# Minibinder variants against Methyltransferase type 11

The target is Methyltransferase type 11.

Target sequence (possibly a single domain): MKVRESGMPDRGMWEKFFDPCKIIIQMGLDSQVRDVVEVGCGYGTFTISVAKVISGQIHAYDIDEEMIHITQAEAEKAKLNNVNAVLRDIIADGTGLPDESVDYVMLFNILHLETPELLLKEANRILRSGGKLGIIHWNYDPSTPRGPSMEIRPKPKACIRWAEQVGFHSPKRYDLKPYHYGIVLTK

Starting binder sequence: MKLSPEDEKKFRRLFREFMREGRKIVANPELTNEEFAKEAAKAYKKYAKEFKKNGLKDALPKFRYYIMKAMVGEFIQFSQKQMRKLD

Predicted structure:
């Protein structure tokens, strides 16, 4: 096979690190979930999988306009009409959504920021009572083939503590082999 | 951070140019994690210098913050603290 590069992370390379369809089901995304927010949608890898299984809409945010265009194009290619790709800096400007208006917030690979509290507060605000917060990060393991530097990788207990400080509870942990962990918490 | 409309336009242009270069580095499957970190640092230093040349030195914290957000967790090889050392 000749090397044919469309860029990293493309879908092929992305899927070497996880299976998005299996992961979203493990993280509690299914037909009982109506409306979802995704913070940092990237190429739309999780966005498309989630849109296929939920009963409402996914609001997919990113600060990178190229990622928004790609995610929207992938949604159109998949003939999905429930993807709302939004170019927006959520930490600076919030989501623009009303209080208690969604059922699930995806904070996948985003809590390595210096101020995770701002994202967690916005997630808590927009979630309905009983709504879920999903967190995914690379394992705290320097042997992973990619991922952020160890200096900024949060450990699972740190993510739980930050979420609990904002009012989330009932953490459930998941081993998202081979290189990731997941946490689901309740509002 | 309050940037003037003119400075905001310059910020967005330089951020887009950096992200285009950064995505080429990310897209190179031949790089080890160490090599990726070195290329990312070189790209950051180049654009931190461009920010200074364009009168945007005070926007460097915003630039570092945007980098962290735009390359969502997956492929960031260094922290905002490490980026500050390269300014």
């Amino acid at each position: 096979m000749k090397v044919r590069e469309s860029g990293m992370p493309d879908r092929g390379m992305w899927e070497k690190f996880f299976d998005p369809c299996k992961i979203i089901i493990q993280m509690g995304l299914d037909s009982q979930v109506r409306d979802v927010v995704e913070v940092g949608c990237g190429y739309g890898t999780f966005t498309i999988s989630v849109a296929k299984v939920i009963s409402g809409q996914i609001h997919a945010y990113d600060i990178d306009e190229e990622m928004i265009h790609i995610t929207q194009a992938e949604a159109e290619k998949a003939k999905l009409n429930n993807v709302n790709a939004v170019l927006r800096d959520i930490i600076a400007d919030g989501t623009g959504l009303p209080d208690e208006s969604v059922d699930y917030v995806m904070l996948f690979n985003i809590l390595h920021l210096e101020t995770p509290e701002l994202l967690l507060k916005e997630a808590n605000r927009i979630l309905r009572s009983g709504g879920k917060l999903g967190i995914i990060h690379w394992n705290y393991d320097p042997s992973t083939p990619r991922g952020p530097s160890m200096e900024i990788r949060p450990k699972p207990k740190a993510c739980i503590r930050w979420a609990e400080q904002v009012g989330f509870h009932s953490p459930k942990r998941y081993d998202l082999k081979p290189y990731h962990y997941g946490i689901v918490l309740t509002k | 951070m309050k940037l003037s409309p003119e400075d905001e336009k310059k910020f967005r242009r330089l951020f887009r140019e950096f992200m285009r270069e950064g995505r080429k580095i990310v897209a190179n499957p031949e790089l080890t994690n160490e090599e990726f970190a070195k290329e990312a640092a070189k790209a950051y230093k180049k654009y931190a210098k461009e920010f200074k040349k364009n009168g945007l030195k005070d926007a460097l914290p915003k630039f570092r913050y945007y980098i962290m957000k735009a390359m969502v967790g997956e492929f960031i090889q260094f922290s905002q603290k490490q980026m500050r050392k390269l300014d």

All structures are predictions, and computation rather than experiment decides whether a mutation strengthens, weakens or maintains binding.

## 1. M71K

Binder M71, in helix 4, has no consistent partner on the target. What does a lysine do here?

The candidate is far superior to the start by the score and becomes the parent, the design on which further mutations are made. K71 hydrogen-bonds to the backbone of target G40 and F108 and lies against G40, G42 and N109. Its amine may suit these backbone carbonyls, though removing a poorly fitting methionine could also explain the gain.

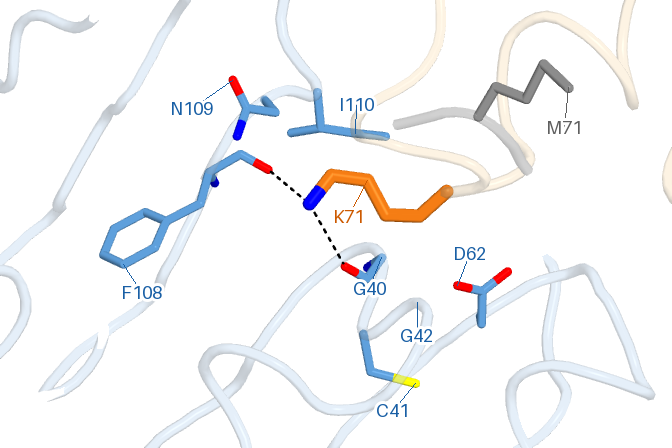
M71K near target G40, F108 and N109, with the old binder overlaid on the new pose (old side chain gray, new orange, target residues blue). Each close-up shows one of several predicted models, with close polar atoms joined by dashes; the description keeps to bonds found in a majority of the models.

## 2. N28H

Binder loop residue N28 makes a backbone hydrogen bond to target R146. How does histidine compare?

The two are level by the score, so the parent stays. H28 only grazes R146, while binder M68 gains a backbone hydrogen bond to target H112, perhaps offsetting the loss.

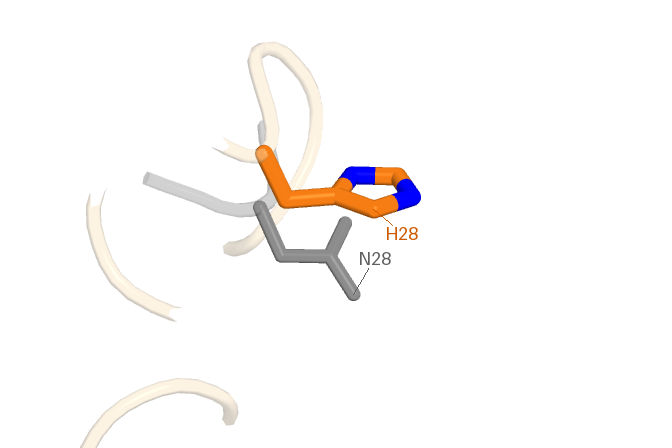
N28H, with no target residue near enough to draw.

## 3. R23W/F75S

Binder R23, in helix 1, forms salt bridges with target D64 and E66 and touches M8, P9, Y43 and M67. Binder F75, in helix 4, has no lasting contact in this parent. What happens when both change?

By the score the candidate is far inferior, and it is dropped. W23 meets target M8, P9 and W14 and hydrogen-bonds to Y43, but the salt bridges vanish. S75 merely skims the surface around target W14 and W138. Losing the positive charge beside two acidic residues is a plausible cause, although neither mutation is tested alone.

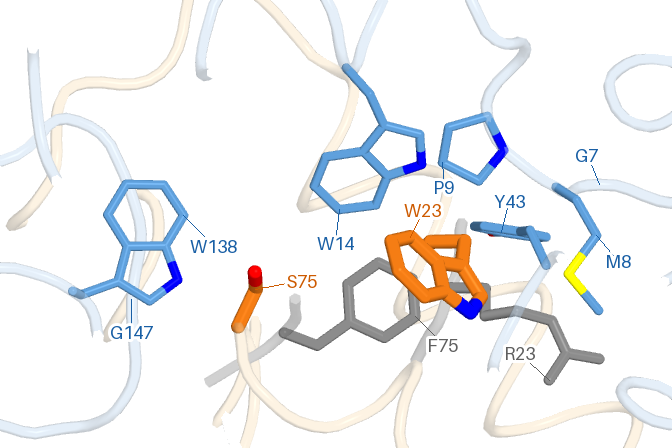
R23W/F75S among target M8, P9, W14, Y43 and W138.

## 4. F36L/K69L

Binder F36, in helix 2, lacks a regular contact, while K69, in helix 3, rests on target I63, I91 and L113. How do two leucines fare?

They are superior by the score, and both are carried forward. L36 reaches target R146, L69 keeps I63 and I91, and binder R16 regains a salt bridge to target E65. Leucine may suit the two isoleucines better than charged lysine does, but the credit belongs to the pair.

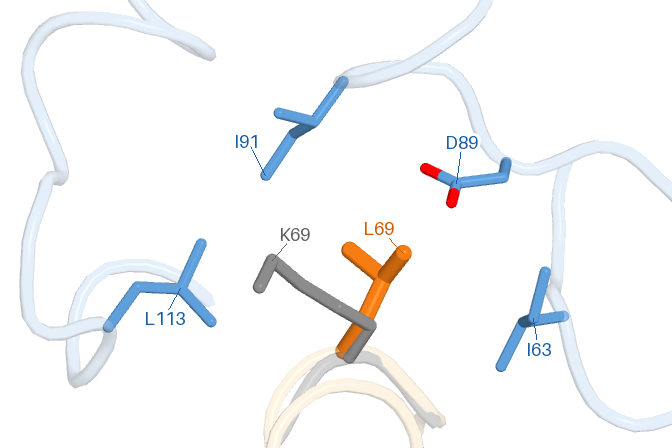
K69L beside target I63, D89, I91 and L113.

## 5. K81A

Binder K81, in helix 5, just brushes target E114. Does trimming it to alanine matter?

The score hardly moves, and K81 stays. A81 is at the fringe of target E114 and E151, and the lysine's charge apparently adds little.

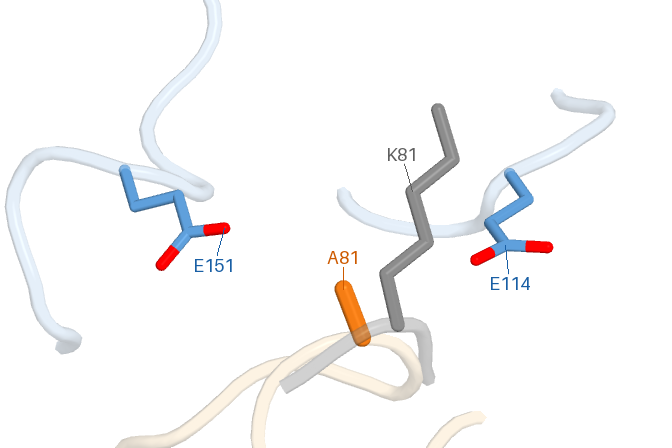
K81A near target E114 and E151.

## 6. E74D

In helix 4, binder E74 leans on target W14, W138 and R146. What follows from shortening it by one carbon?

The candidate ties with the parent and is set aside. D74 hydrogen-bonds to target W138 and touches G147, which may compensate for leaving W14 and R146.

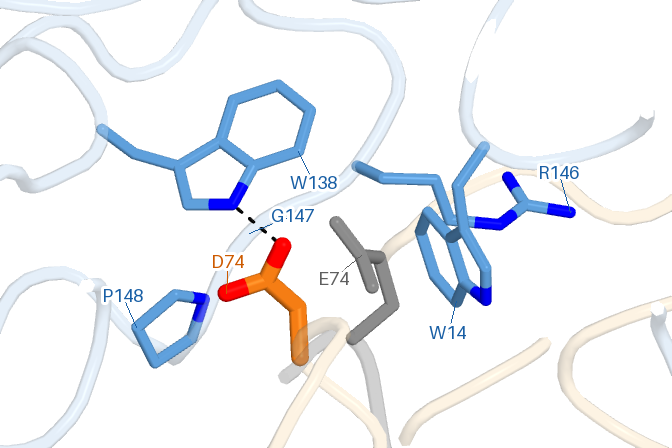
E74D with target W14, W138, R146 and G147.

## 7. A27S/E74H

Binder A27, in helix 1, touches target P9, and binder E74 still meets target W14, W138 and R146. What do serine and histidine bring?

The score is essentially unchanged, so neither is kept. S27 stays on P9, while H74 finds no stable partner, suggesting that the glutamate's contacts are dispensable.

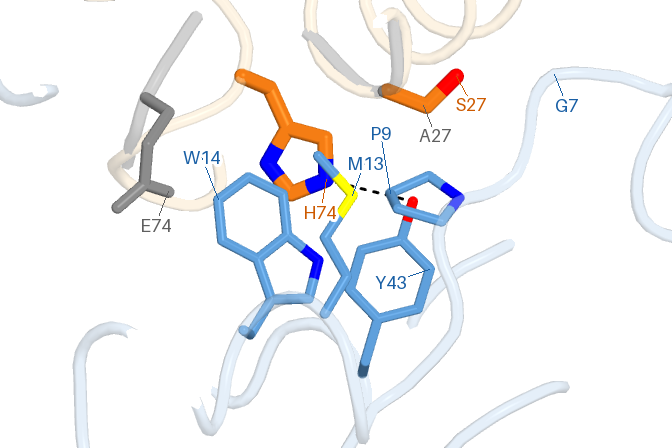
A27S/E74H near target P9, M13 and W14, with the old binder overlaid on the new pose.

## 8. A27T

What if binder A27, against target P9, becomes the bulkier threonine?

This candidate matches the parent, which is retained. T27 touches target M13 instead, so the site seems to accept several small side chains.

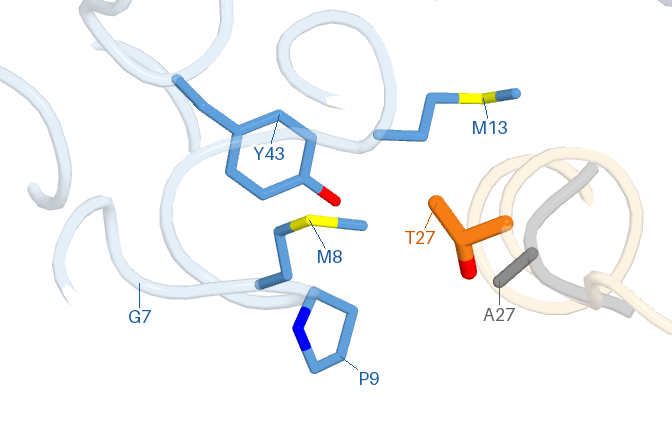
A27T beside target P9 and M13.

## 9. K71V

Binder K71 hydrogen-bonds to the backbone of target G40 and F108 and also touches G42 and N109. How does a short, nonpolar valine compare?

It is comparable by the score, and K71 remains. V71 settles against target W14 and Y43. Hydrophobic contact may replace the hydrogen bonds, so the gain in candidate 1 need not depend on a positive charge.

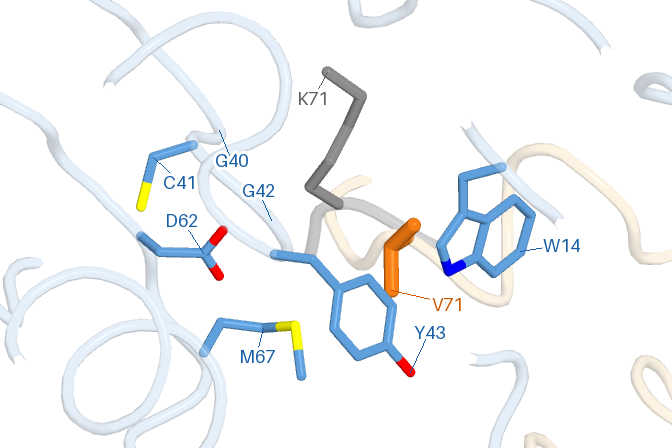
K71V among target W14, G40, G42 and Y43.

## 10. N28R/R84K

Binder N28 has its backbone bond to target R146, and binder R84, in helix 5, scarcely reaches target E114. What comes of changing both?

The result is a draw, and the parent stands. R28 preserves the bond, as a main-chain interaction readily allows, while K84 gives up a contact that was already marginal.

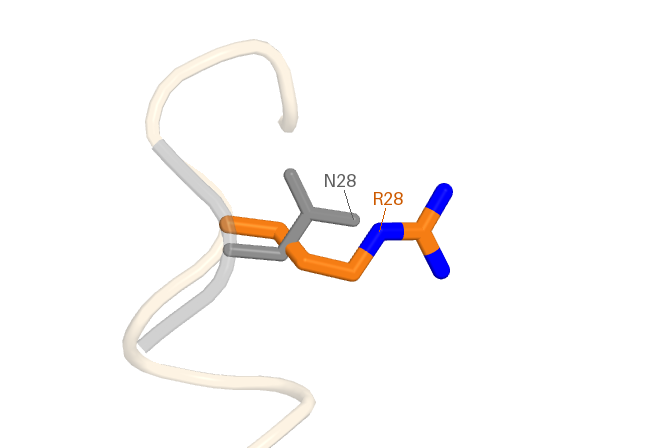
N28R, with no target residue within drawing distance.

## 11. Q82E

Binder Q82, in helix 5, hydrogen-bonds to target E151. What is the effect of making it acidic?

There is little effect on the score, and Q82 is kept. E82 loses the bond and puts a negative charge near E151. Repulsion would be expected, and the contacts do not clearly explain the tolerance.

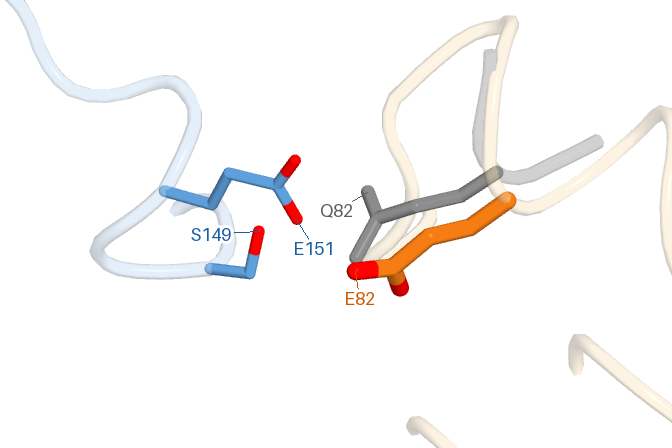
Q82E beside target S149 and E151.

## 12. F15W

Binder F15, in helix 1, sits against target I63. Does a larger ring change anything?

The candidate is on par with the parent and is not adopted. W15 keeps the contact and hydrogen-bonds to the I63 backbone. Losses elsewhere, including a salt bridge from binder R20 to target E66, may cancel that addition.

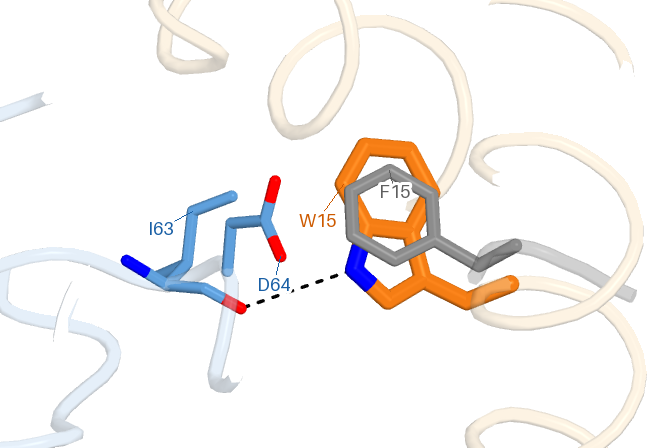
F15W next to target I63 and D64.

## 13. R12V/N33Y

Binder R12, in helix 1, hydrogen-bonds to the backbone of target I63. Binder N33, in helix 2, does likewise with target T144 and touches R146. How do valine and tyrosine perform?

Together they score much like the parent, which stays. Y33 spreads over target P145, R146 and G147, hydrogen-bonding to R153 and the backbone of G147 and P148. V12 loses hold of the target, so gains and losses may balance.

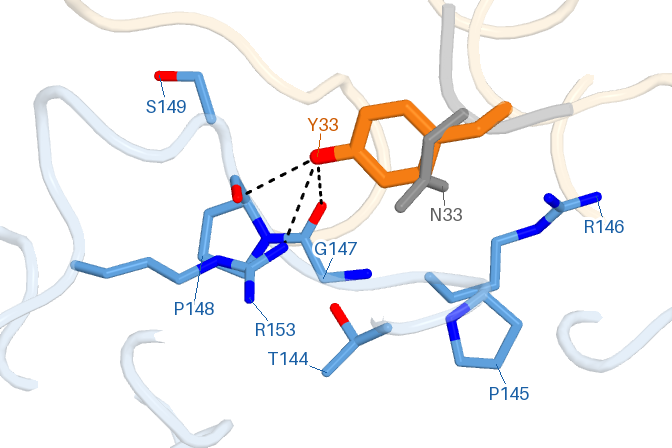
N33Y along target T144 to S149, with R153.

## 14. M68A

Binder M68, in helix 3, lies against target H112 and makes a backbone hydrogen bond to it. What happens with alanine?

The score holds steady, and the parent is unchanged. A68 retains the backbone bond, suggesting that the long side chain contributes little.

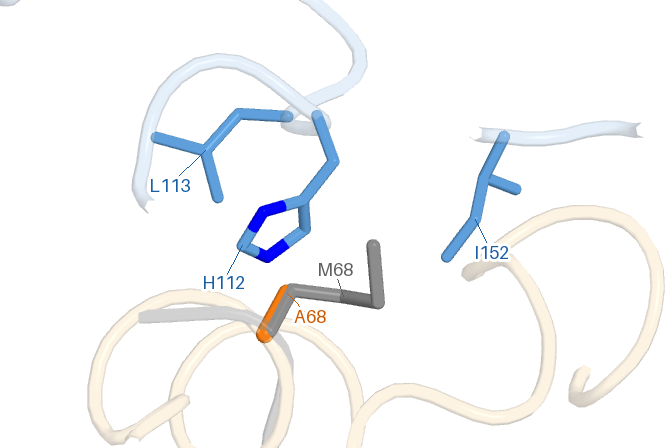
M68A near target H112, L113 and I152.

## 15. L31V

Binder loop residue L31 makes a backbone hydrogen bond to target R146. Does valine behave differently?

Not appreciably by the score, so L31 stays. V31 makes the same bond, which probably depends little on the side chain.

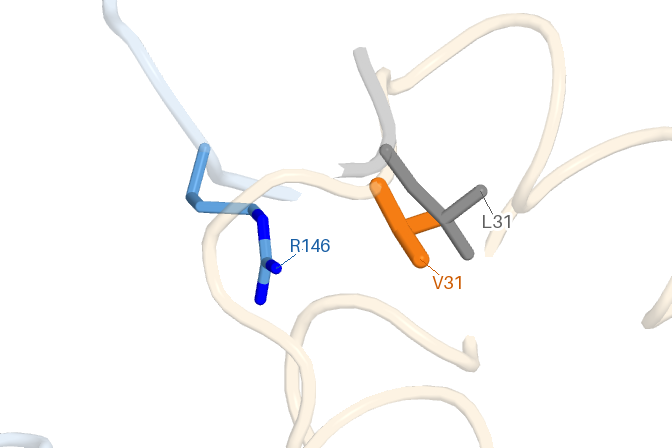
L31V beside target R146.

## 16. F78L

Binder F78, in a loop, has only glancing contact with target S149 and I152. What does leucine do in its place?

By the score this candidate is superior, and it becomes the parent. L78 only brushes I152, so the contacts do not account for the gain.

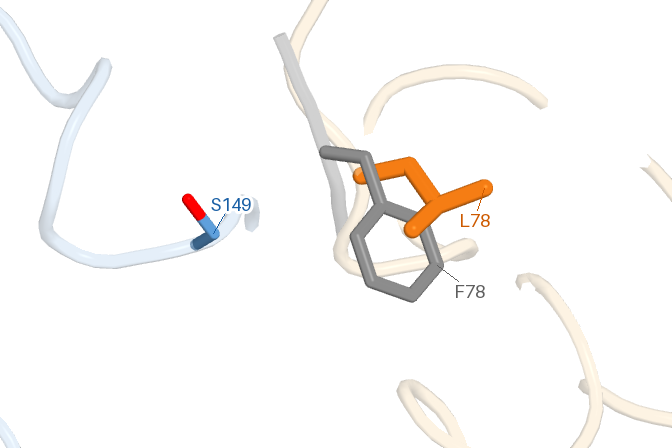
F78L near target S149.

## 17. R23T/E74H

Binder R23 pairs with target D64 and E66 and touches S6, G7 and M67. Binder E74 now meets target N109 and hydrogen-bonds to W138. Where do threonine and histidine leave the design?

They leave it inferior by the score and are discarded. T23 has no persistent contact, whereas H74 touches target W14 and hydrogen-bonds to the N109 backbone. Since E74H is tolerated in candidate 7, the lost arginine is the likelier cause, though it is not isolated.

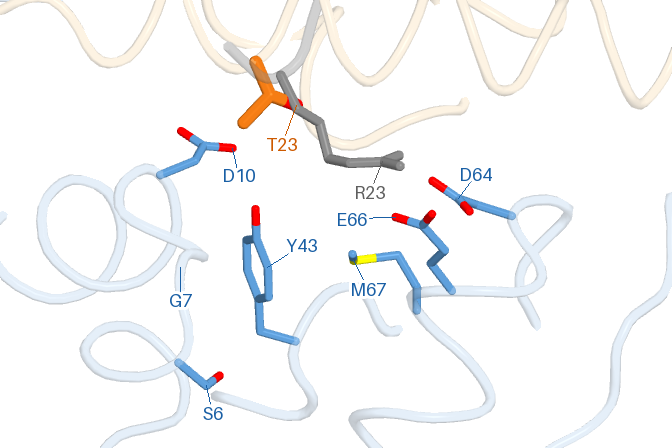
R23T among target S6, G7, D64, E66 and M67.

## The best design and what the predictions favor

Candidate 16 is the best overall. It carries F36L/K69L/M71K/F78L, is far superior to the start by the score, and has a confidently predicted interface.

Final binder sequence: MKLSPEDEKKFRRLFREFMREGRKIVANPELTNEELAKEAAKAYKKYAKEFKKNGLKDALPKFRYYIMLAKVGEFIQLSQKQMRKLD

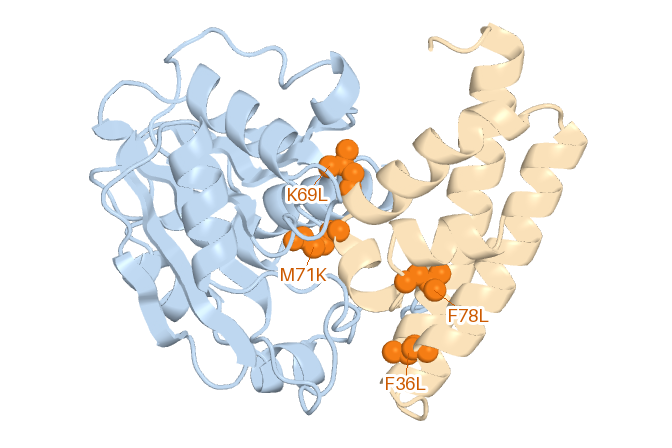
The final complex, with the target pale blue, the binder pale orange and side chains that differ from the start as orange spheres.

The predictions favor positive charge opposite the target's acidic D64, E65 and E66, supplied by binder R16 and R23. Beside this patch, target I63 and I91 are covered by nonpolar and aromatic side chains: binder F15, Y65, Y66 and L69. The leucine at 69 is favored jointly with binder L36, which rests on target R146.

At binder position 71, lysine reaching the target backbone is strongly preferred to methionine, and valine against target W14 and Y43 serves about as well as lysine. At binder position 78, leucine is preferred to phenylalanine for reasons that remain unclear. Binder F75 lies on target W14, W138 and R146 in the final model. Binder positions 28, 31 and 68 make backbone hydrogen bonds and tolerate the substitutions tried, as do positions 27, 74, 81 and 82.

The predictions chiefly argue against giving up binder R23: both candidates that replace it are inferior, although each carries a second mutation. They also caution against equating extra hydrogen bonds with tighter predicted binding, since the candidates containing F15W and N33Y form new ones without an overall gain.